The target was the bacterial septation protein SpoVG.

Target sequence: MSEELSLKVVRLHRFDGESKTKAFVDISLGDFIIKGLRVLEGKKGLFLGMPQEKAKDGKWYNAFYPITKEARQSLSDLVLAAYQE

Starting nanobody (VHH) sequence, numbered sequentially: EVQLVESGGGLVQAGDSLRLSCTASGRTLGLFSRAWFRQAPGKEREFVSVINTLDGRTDYADSVRGRFSISADSAKNTVYLQMNSLKPEDTAVYYCAVGNDNYDDEVDKPSEYHHWGQGTQVTVSS

Here is the predicted structure of the unmutated complex.
Amino acid sequence: MSEELSLKVVRLHRFDGESKTKAFVDISLGDFIIKGLRVLEGKKGLFLGMPQEKAKDGKWYNAFYPITKEARQSLSDLVLAAYQE
Amino acid sequence: EVQLVESGGGLVQAGDSLRLSCTASGRTLGLFSRAWFRQAPGKEREFVSVINTLDGRTDYADSVRGRFSISADSAKNTVYLQMNSLKPEDTAVYYCAVGNDNYDDEVDKPSEYHHWGQGTQVTVSS
């Protein structure tokens, strides 16, 4: 059994228009699919939005997210490179 | 439930320093944005500083850049605001707040923060 997990973009759907959301992205993490990432345009350029769930307090919390800066950078680089191709 | 407790406020003279602390407790996993806001009488709550506790990146409002420094102690789930060269216009109630990691976007908007402390008063006399 492989203990190595790889990240891949498996679906990328771009939007035209003025929305902050520029794309929806689904990725694989080894044998798992993570849906609902977004490419967003902010004041400092494009960045990656994580999948979110709405809590009872009415606010949206990240449901999937990196817990190290290295993982954060790797995921962001992967998705943004795919978006800009 | 997430609770935030600020401490370290007080009355000081212009030019003095103060250090504020904010300790978080409860379910804070994934809430990597930690910020300070302030509200002076008759004014809207305004952004002061933010630290991303995942990667250590910081940002500051222009009015405090170079005078204030934000830092974190992840083991204590605590963030600090070192306030140097204080001015009368720094007088306000200072609030800490926590929110999602949004890749440092929109960090100056109170609506991006999920939980807030009750505030600590800082008064700077001339």
């Amino acid at each position: 059994m492989s203990e190595e997990l790889s990240l891949k973009v498996v679906r990328l759907h771009r939007f035209d228009g003025e929305s902050k959301t520029k794309a929806f992205v689904d990725i694989s993490l080894g044998d798992f699919i993570i849906k609902g990432l977004r490419v967003l345009e902010g004041k400092k350029g494009l960045f990656l939005g994580m999948p979110q769930e709405k809590a009872k307090d009415g606010k949206w919390y990240n449901a999937f997210y990196p817990i190290t800066k290295e993982a954060r950078q790797s995921l962001s680089d992967l998705v943004l490179a795919a978006y800009q191709e | 439930e997430v609770q935030l407790v600020e401490s370290g406020g007080g009355l000081v003279q212009a030019g003095d320093s103060l250090r504020l602390s904010c300790t978080a407790s409860g379910r804070t996993l994934g809430l990597f944005s930690r910020a300070w806001f302030r509200q002076a009488p008759g004014k809207e709550r305004e952004f002061v500083s933010v630290i991303n506790t995942l990667d250590g990146r910081t940002d500051y409002a222009d009015s405090v850049r170079g005078r204030f420094s934000i830092s974190a102690d992840s083991a204590k789930n605590t963030v600090y605001l070192q306030m140097n060269s204080l001015k009368p216009e720094d007088t306000a109630v200072y609030y800490c707040a926590v929110g999602n990691d949004n890749y440092d976007d929109e960090v100056d908007k109170p609506s991006e923060y999920h939980h807030w402390g009750q505030g600590t008063q800082v008064t700077v006399s001339s």

All structures and outcomes described here were computed with a structure prediction model, and real binding may differ.

The first design introduced Y103M and H114W into CDR3 and ranked worse than the starting nanobody, which served as the reference. Tyr103 had rested against target Phe47, Leu48, Met50 and Arg72, whereas methionine made only a backbone hydrogen bond to target Lys44. Trp114 lay along the target strand from Lys59 to Tyr61 but lacked the hydrogen bonds that His114 had made to Lys59 and Trp60. Binder Asn100 also lost its hydrogen bonds to this strand, so both poorer packing and lost polar contacts may have contributed.

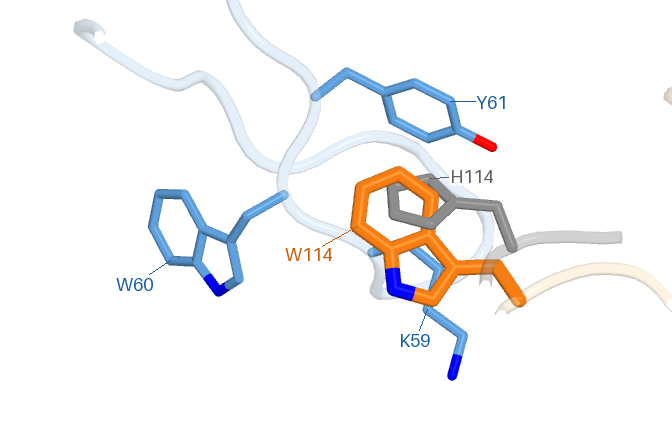
H114W beside target Lys59, Trp60 and Tyr61, with the old side chain in gray, the new one in orange and target residues in blue. These views use one predicted model apiece and draw its polar contacts as dashes; the text follows the consensus of the predictions, so the two can differ.

Replacing the same positions with Y103D and H114K also gave a worse rank. Lys114 preserved the contacts of the histidine, but the small, charged Asp103 only grazed target Phe47, and binder Asp105 lost its salt bridge to target Lys20. Removal of the aromatic ring at 103 was the likelier cause, although it was not tested alone.

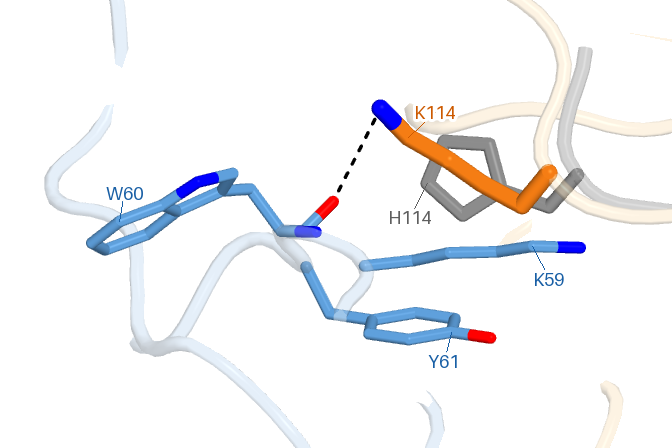
H114K with target Lys59, Trp60 and Tyr61.

With N52Q in CDR2 and D105E in CDR3, the rank was essentially unchanged. Asn52 had been at the margin of target Arg72, and glutamine found no stable partner. The longer Glu105 gave up the salt bridge to target Lys20, but lay against Gly42, Lys44 and Phe47 and hydrogen-bonded to the backbone of Lys44 as well as Lys43. These exchanges may have balanced, and the reference was retained.

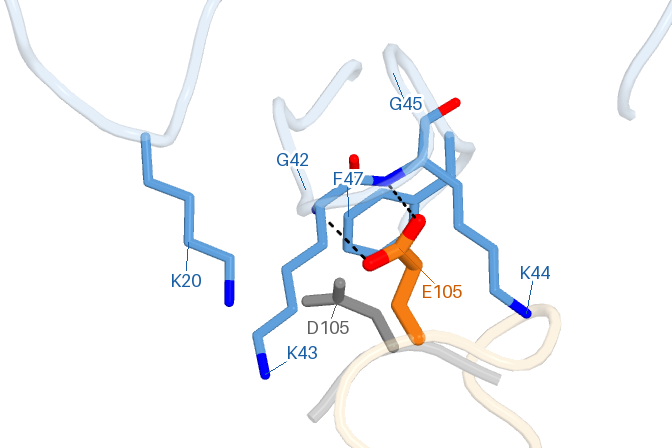
D105E with target Lys20, Gly42 to Gly45, and Phe47.

A design combining L54V and D55N in CDR2 with N100F in CDR3 ranked far worse. The shorter Val54 touched target Arg72 but no longer Ile67 or Thr68, and neutral Asn55 could not keep the salt bridge to Arg72. Phe100 contacted target Tyr61, Asn62 and Tyr65, but lacked the amide with which asparagine could engage the backbone of Trp60 and Asn62. The nanobody shifted on the target, plausibly because several anchors were removed together.

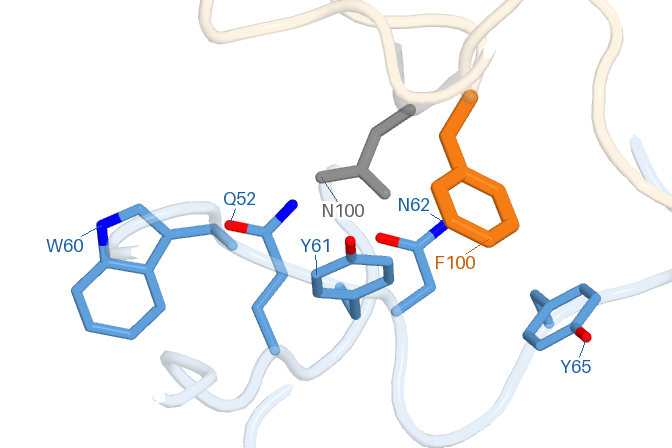
N100F with target Gln52, Trp60, Tyr61, Asn62 and Tyr65.

L31V in CDR1, paired with D108N in CDR3, ranked worse. Valine still met target Tyr61, as leucine had, while Asn108 lost only a marginal contact with target Lys43. Small rearrangements occurred elsewhere in CDR3, but the contacts offered no clear explanation.

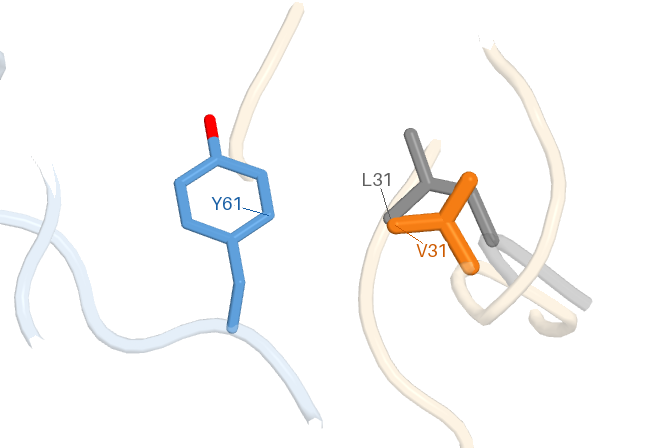
L31V next to target Tyr61.

The next design carried D55N and the CDR3 replacement D104R, and it ranked worse. Asn55 lost the salt bridge to target Arg72 and most of the contact with Lys69. Asp104 had been loosely adjacent to target Lys44 and Arg72, whereas arginine held no consistent contact. Both replacements removed negative charge near basic target residues, which probably reduced electrostatic complementarity.

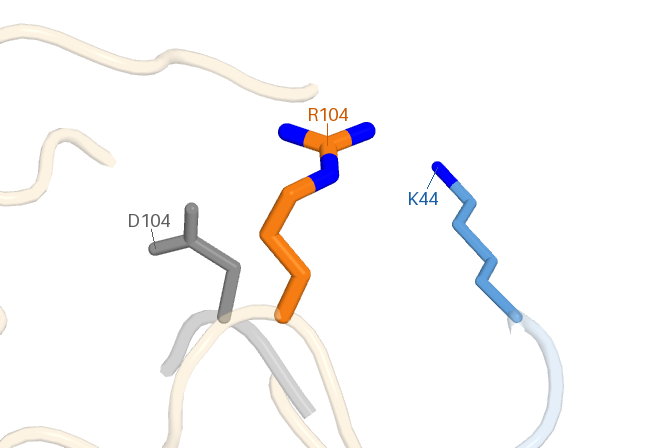
D104R near target Lys44.

A far worse rank followed the CDR3 replacements D101T and H114Q. Gln114 reproduced the histidine's contacts with target Lys59, Trp60 and Tyr61. Thr101, however, had no lasting contact where aspartate had formed a salt bridge with target Arg72. This pointed to the acid at 101 as an important anchor, though the replacements were not separated.

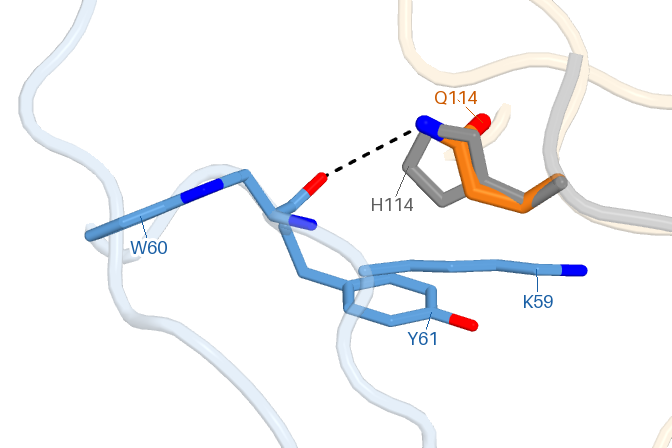
H114Q with target Lys59, Trp60 and Tyr61.

The design with N102L and H114N, both in CDR3, ranked better and became the reference. Asn102 had only brushed target Phe47, and leucine made no persistent contact. The compact Asn114 kept the hydrogen bond to the backbone of target Trp60 and the contact with Tyr61, without lying against Lys59. Binder Asp105 exchanged target Lys20 and Phe47 for Lys43. These contacts did not account for the gain, which may have reflected the conformation of the loop.

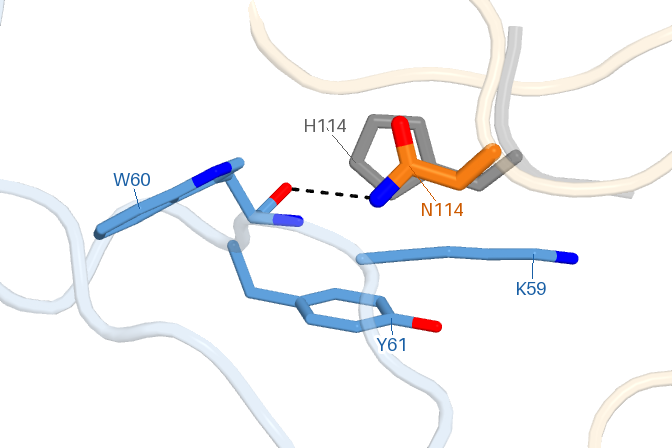
H114N with target Lys59, Trp60 and Tyr61.

Adding F32Y in CDR1 and L54F in CDR2 to this reference made the design rank worse. Tyr32 traded the contact of phenylalanine with target Tyr65 for a hydrogen bond to the backbone of Pro66. Phe54 covered target Ile67, Thr68 and Arg72, as leucine had, and also reached Lys69, which binder Asp55 ceased to contact. Binder Asp104 lost the salt bridge it made to target Lys44 in the reference. The bulkier ring at 54 may have crowded its neighbor, but this remained uncertain.

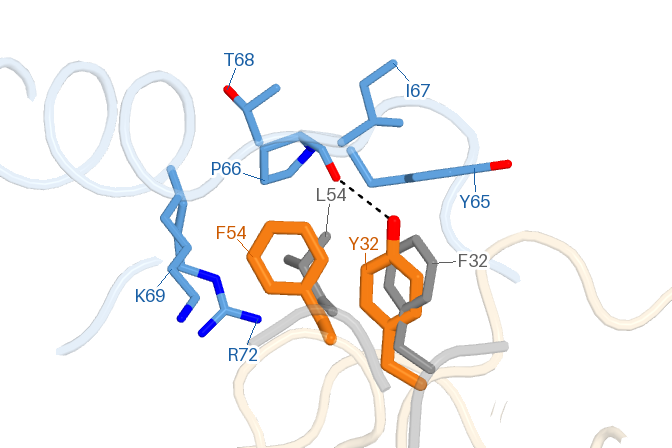
L54F and F32Y with target Tyr65 to Lys69 and Arg72.

When F32Y was instead combined with Y103H and D105E, the design ranked better, and all three replacements were carried into the new reference. Tyr32 again bonded to the backbone of target Pro66. His103 kept a ring against target Phe47, although a hydrogen bond from tyrosine to the Leu48 backbone was lost. Where Asp105 had merely touched target Lys43, Glu105 also met Gly42 and hydrogen-bonded to the backbone of Lys43 and Lys44. Binder Asn52 gained a hydrogen bond to target Arg72. The added polar contacts may have outweighed the losses, including the Asp104 salt bridge, but no single replacement could be credited.

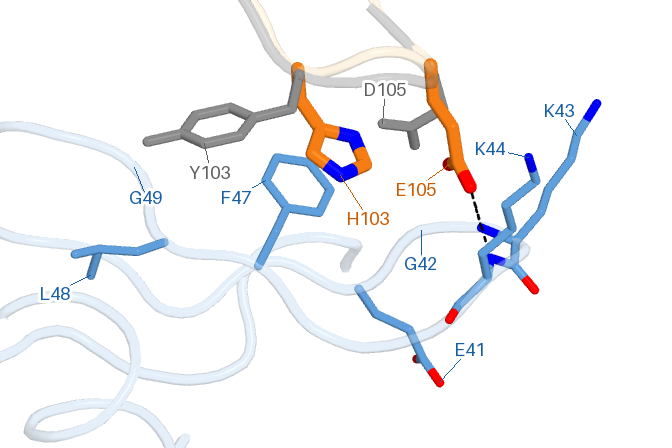
D105E and Y103H with target Glu41 to Lys44 and Phe47 to Gly49.

L29F in CDR1, together with the reversions H103Y and E105D, ranked about level with the reference, which was kept. Phe29 had less contact with target Tyr65 than leucine did, and Tyr103 met target Phe47 just as histidine had. Asp105 lost the backbone hydrogen bonds but regained the salt bridge to target Lys20, while binder Asp104 took over the bond to the backbone of target Lys43. The acidic stretch of CDR3 thus appeared able to engage this region in more than one way.

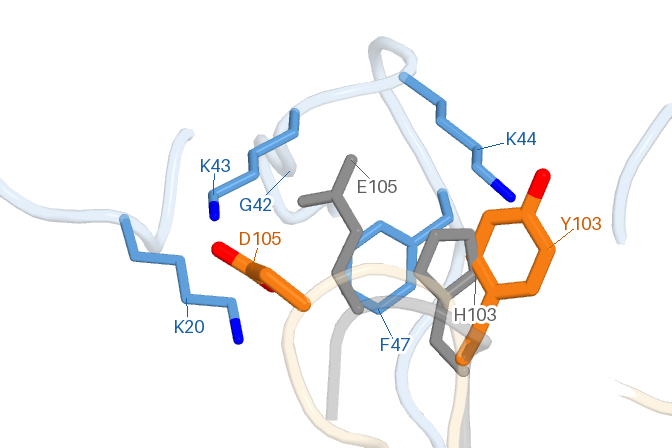
E105D and H103Y with target Lys20, Gly42, Lys43, Lys44 and Phe47.

The combination of D55E, D101V and N114Y ranked far worse. The model could not place the nanobody reliably, so new contacts could not be assigned. In the reference, Asp55 and Asp101 both formed salt bridges with target Arg72, and Asn114 hydrogen-bonded to target Lys59 and Trp60. Valine removed one of these charges, consistent with the earlier D101T result, although the longer acid at 55 and the large ring at 114 may also have contributed.

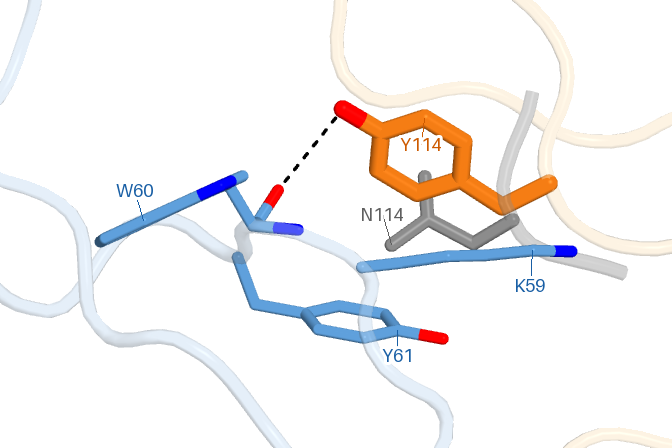
N114Y with target Lys59, Trp60 and Tyr61.

G30V in CDR1 with L54E in CDR2 likewise ranked far worse, and no dependable binding mode emerged. Gly30 had made only a glancing contact with target Tyr65, while Leu54 had nestled against target Ile67, Thr68, Lys69 and Arg72. A carboxylate is probably a poor match for the nonpolar parts of those side chains, and a branched residue at 30 could have restricted the CDR1 backbone.

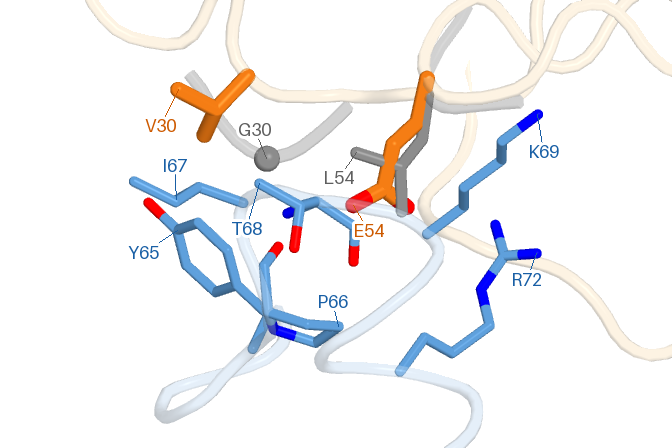
L54E and G30V superimposed on the reference pose, with target Tyr65 to Lys69 and Arg72.

Introducing L54D and D101W produced a far worse rank. Asp54 formed a salt bridge with target Arg72 but abandoned the leucine's contacts with Ile67, Thr68 and Lys69. Conversely, Trp101 lay against Arg72 in place of a salt bridge. The hydrogen bonds from binder Tyr32 and Asn52 also disappeared. The arginine still had an acidic and a hydrophobic partner at these positions, suggesting that the placement of each mattered.

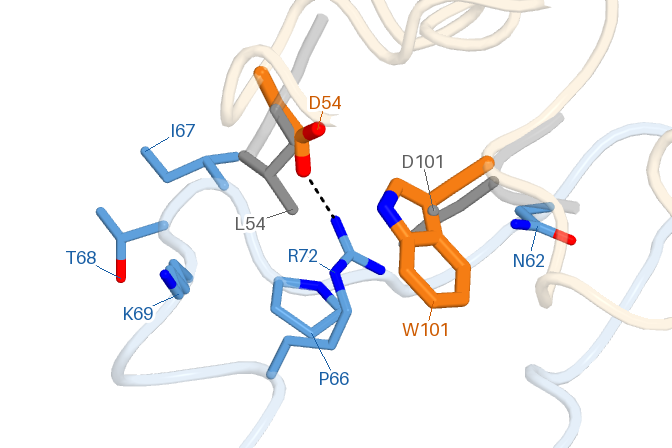
L54D and D101W with target Asn62, Pro66 to Lys69, and Arg72.

The design bearing H103G and N114M ranked worse. Without a side chain, Gly103 lost the contact with target Phe47. Met114 lay against target Lys59 and Tyr61 and retained its backbone hydrogen bond to Lys59, but not the bond to Trp60. Binder Glu105 moved onto target Phe47 and binder Asp104 regained its salt bridge to target Lys44, which apparently did not compensate.

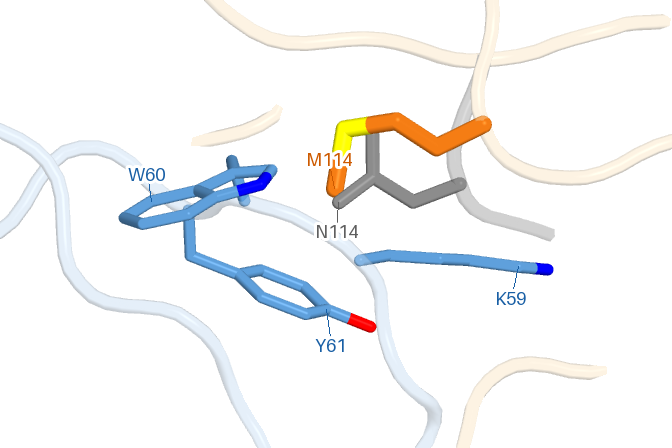
N114M with target Lys59, Trp60 and Tyr61.

Y32I, N100E and E105Y together ranked far worse. Ile32 lacked the tyrosine's hydrogen bond to target Pro66 and only skimmed Arg72. Glu100 stayed against target Tyr61 and Asn62 and bonded to the latter, but lost the bond to the Trp60 backbone. Tyr105 contacted target Phe47 in place of the hydrogen bonds to Lys43 and Lys44. Each replacement thus removed hydrogen bonding to the target backbone, and the losses may have been cumulative.

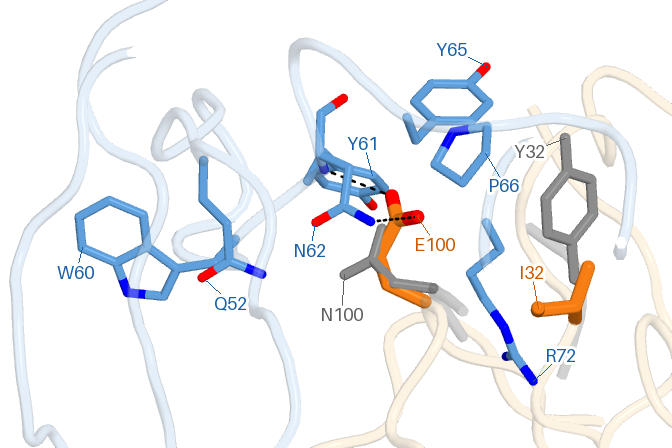
N100E and Y32I with target Gln52, Trp60 to Asn62, Tyr65, Pro66 and Arg72.

With G30L and L31M in CDR1 and H103R in CDR3, the design ranked far worse. Met31 and Arg103 preserved the contacts with target Tyr61 and Phe47, respectively, and Leu30 reached target Asn62 and Tyr65 more fully than glycine had. However, binder Asn100 lost its contact with target Tyr61 and its bond to the Asn62 backbone, and binder Asn52 released target Arg72. The added bulk at 30 may have displaced Asn100, and a positive charge at 103 may have been unfavorable near the basic target residues.

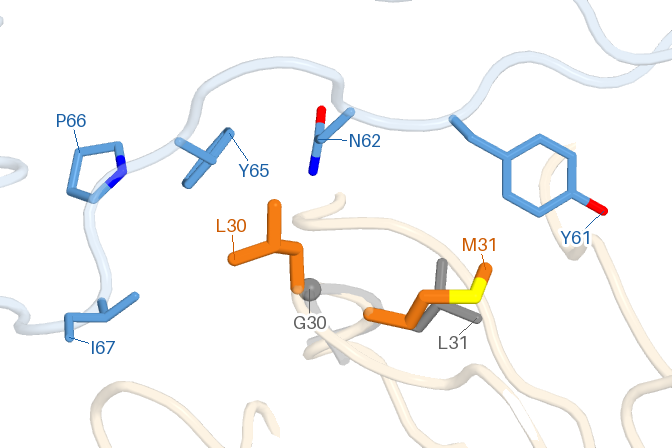
G30L and L31M with target Tyr61, Asn62 and Tyr65 to Ile67.

The best design overall carried F32Y, N102L, Y103H, D105E and H114N. It ranked better than the starting nanobody, and its interface was predicted with confidence.

Final sequence: EVQLVESGGGLVQAGDSLRLSCTASGRTLGLYSRAWFRQAPGKEREFVSVINTLDGRTDYADSVRGRFSISADSAKNTVYLQMNSLKPEDTAVYYCAVGNDLHDEEVDKPSEYNHWGQGTQVTVSS

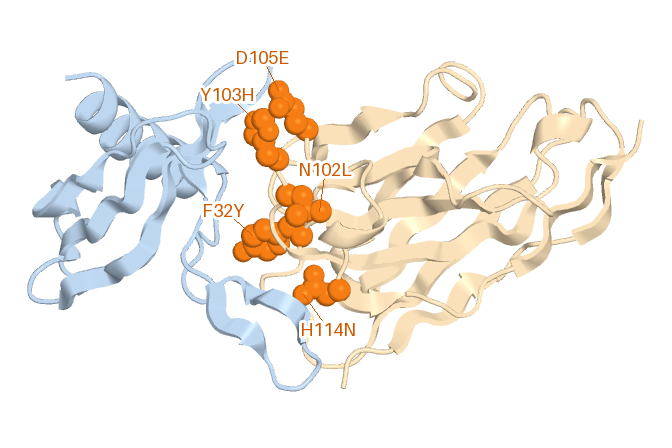
The final complex, with the target in pale blue, the binder in pale orange and side chains differing from the start as orange spheres.

Because replacements were always made in groups, the preferences at individual positions were inferences. Around target Arg72, the predictions favored aspartates at binder positions 55 and 101, with leucine at 54 covering target Ile67 to Lys69. Along the target strand from Lys59 to Asn62, they favored Asn100 and a compact polar residue such as Asn114 to hydrogen-bond with the backbone, with binder Leu31 and His115 against target Tyr61. Target Phe47 was best matched by histidine or tyrosine at 103, and the region of target Lys20, Lys43 and Lys44 by acidic residues at 104 to 106, with either aspartate or glutamate tolerated at 105. In CDR1, the favored designs had an aromatic residue at 32 near target Tyr65 and Pro66, and glycine at 30. The predictions argued against removing the acids that flank Arg72, placing a charge at 54, adding positive charge to CDR3, enlarging position 30, or trading hydrogen bonds to the target backbone for hydrophobic bulk.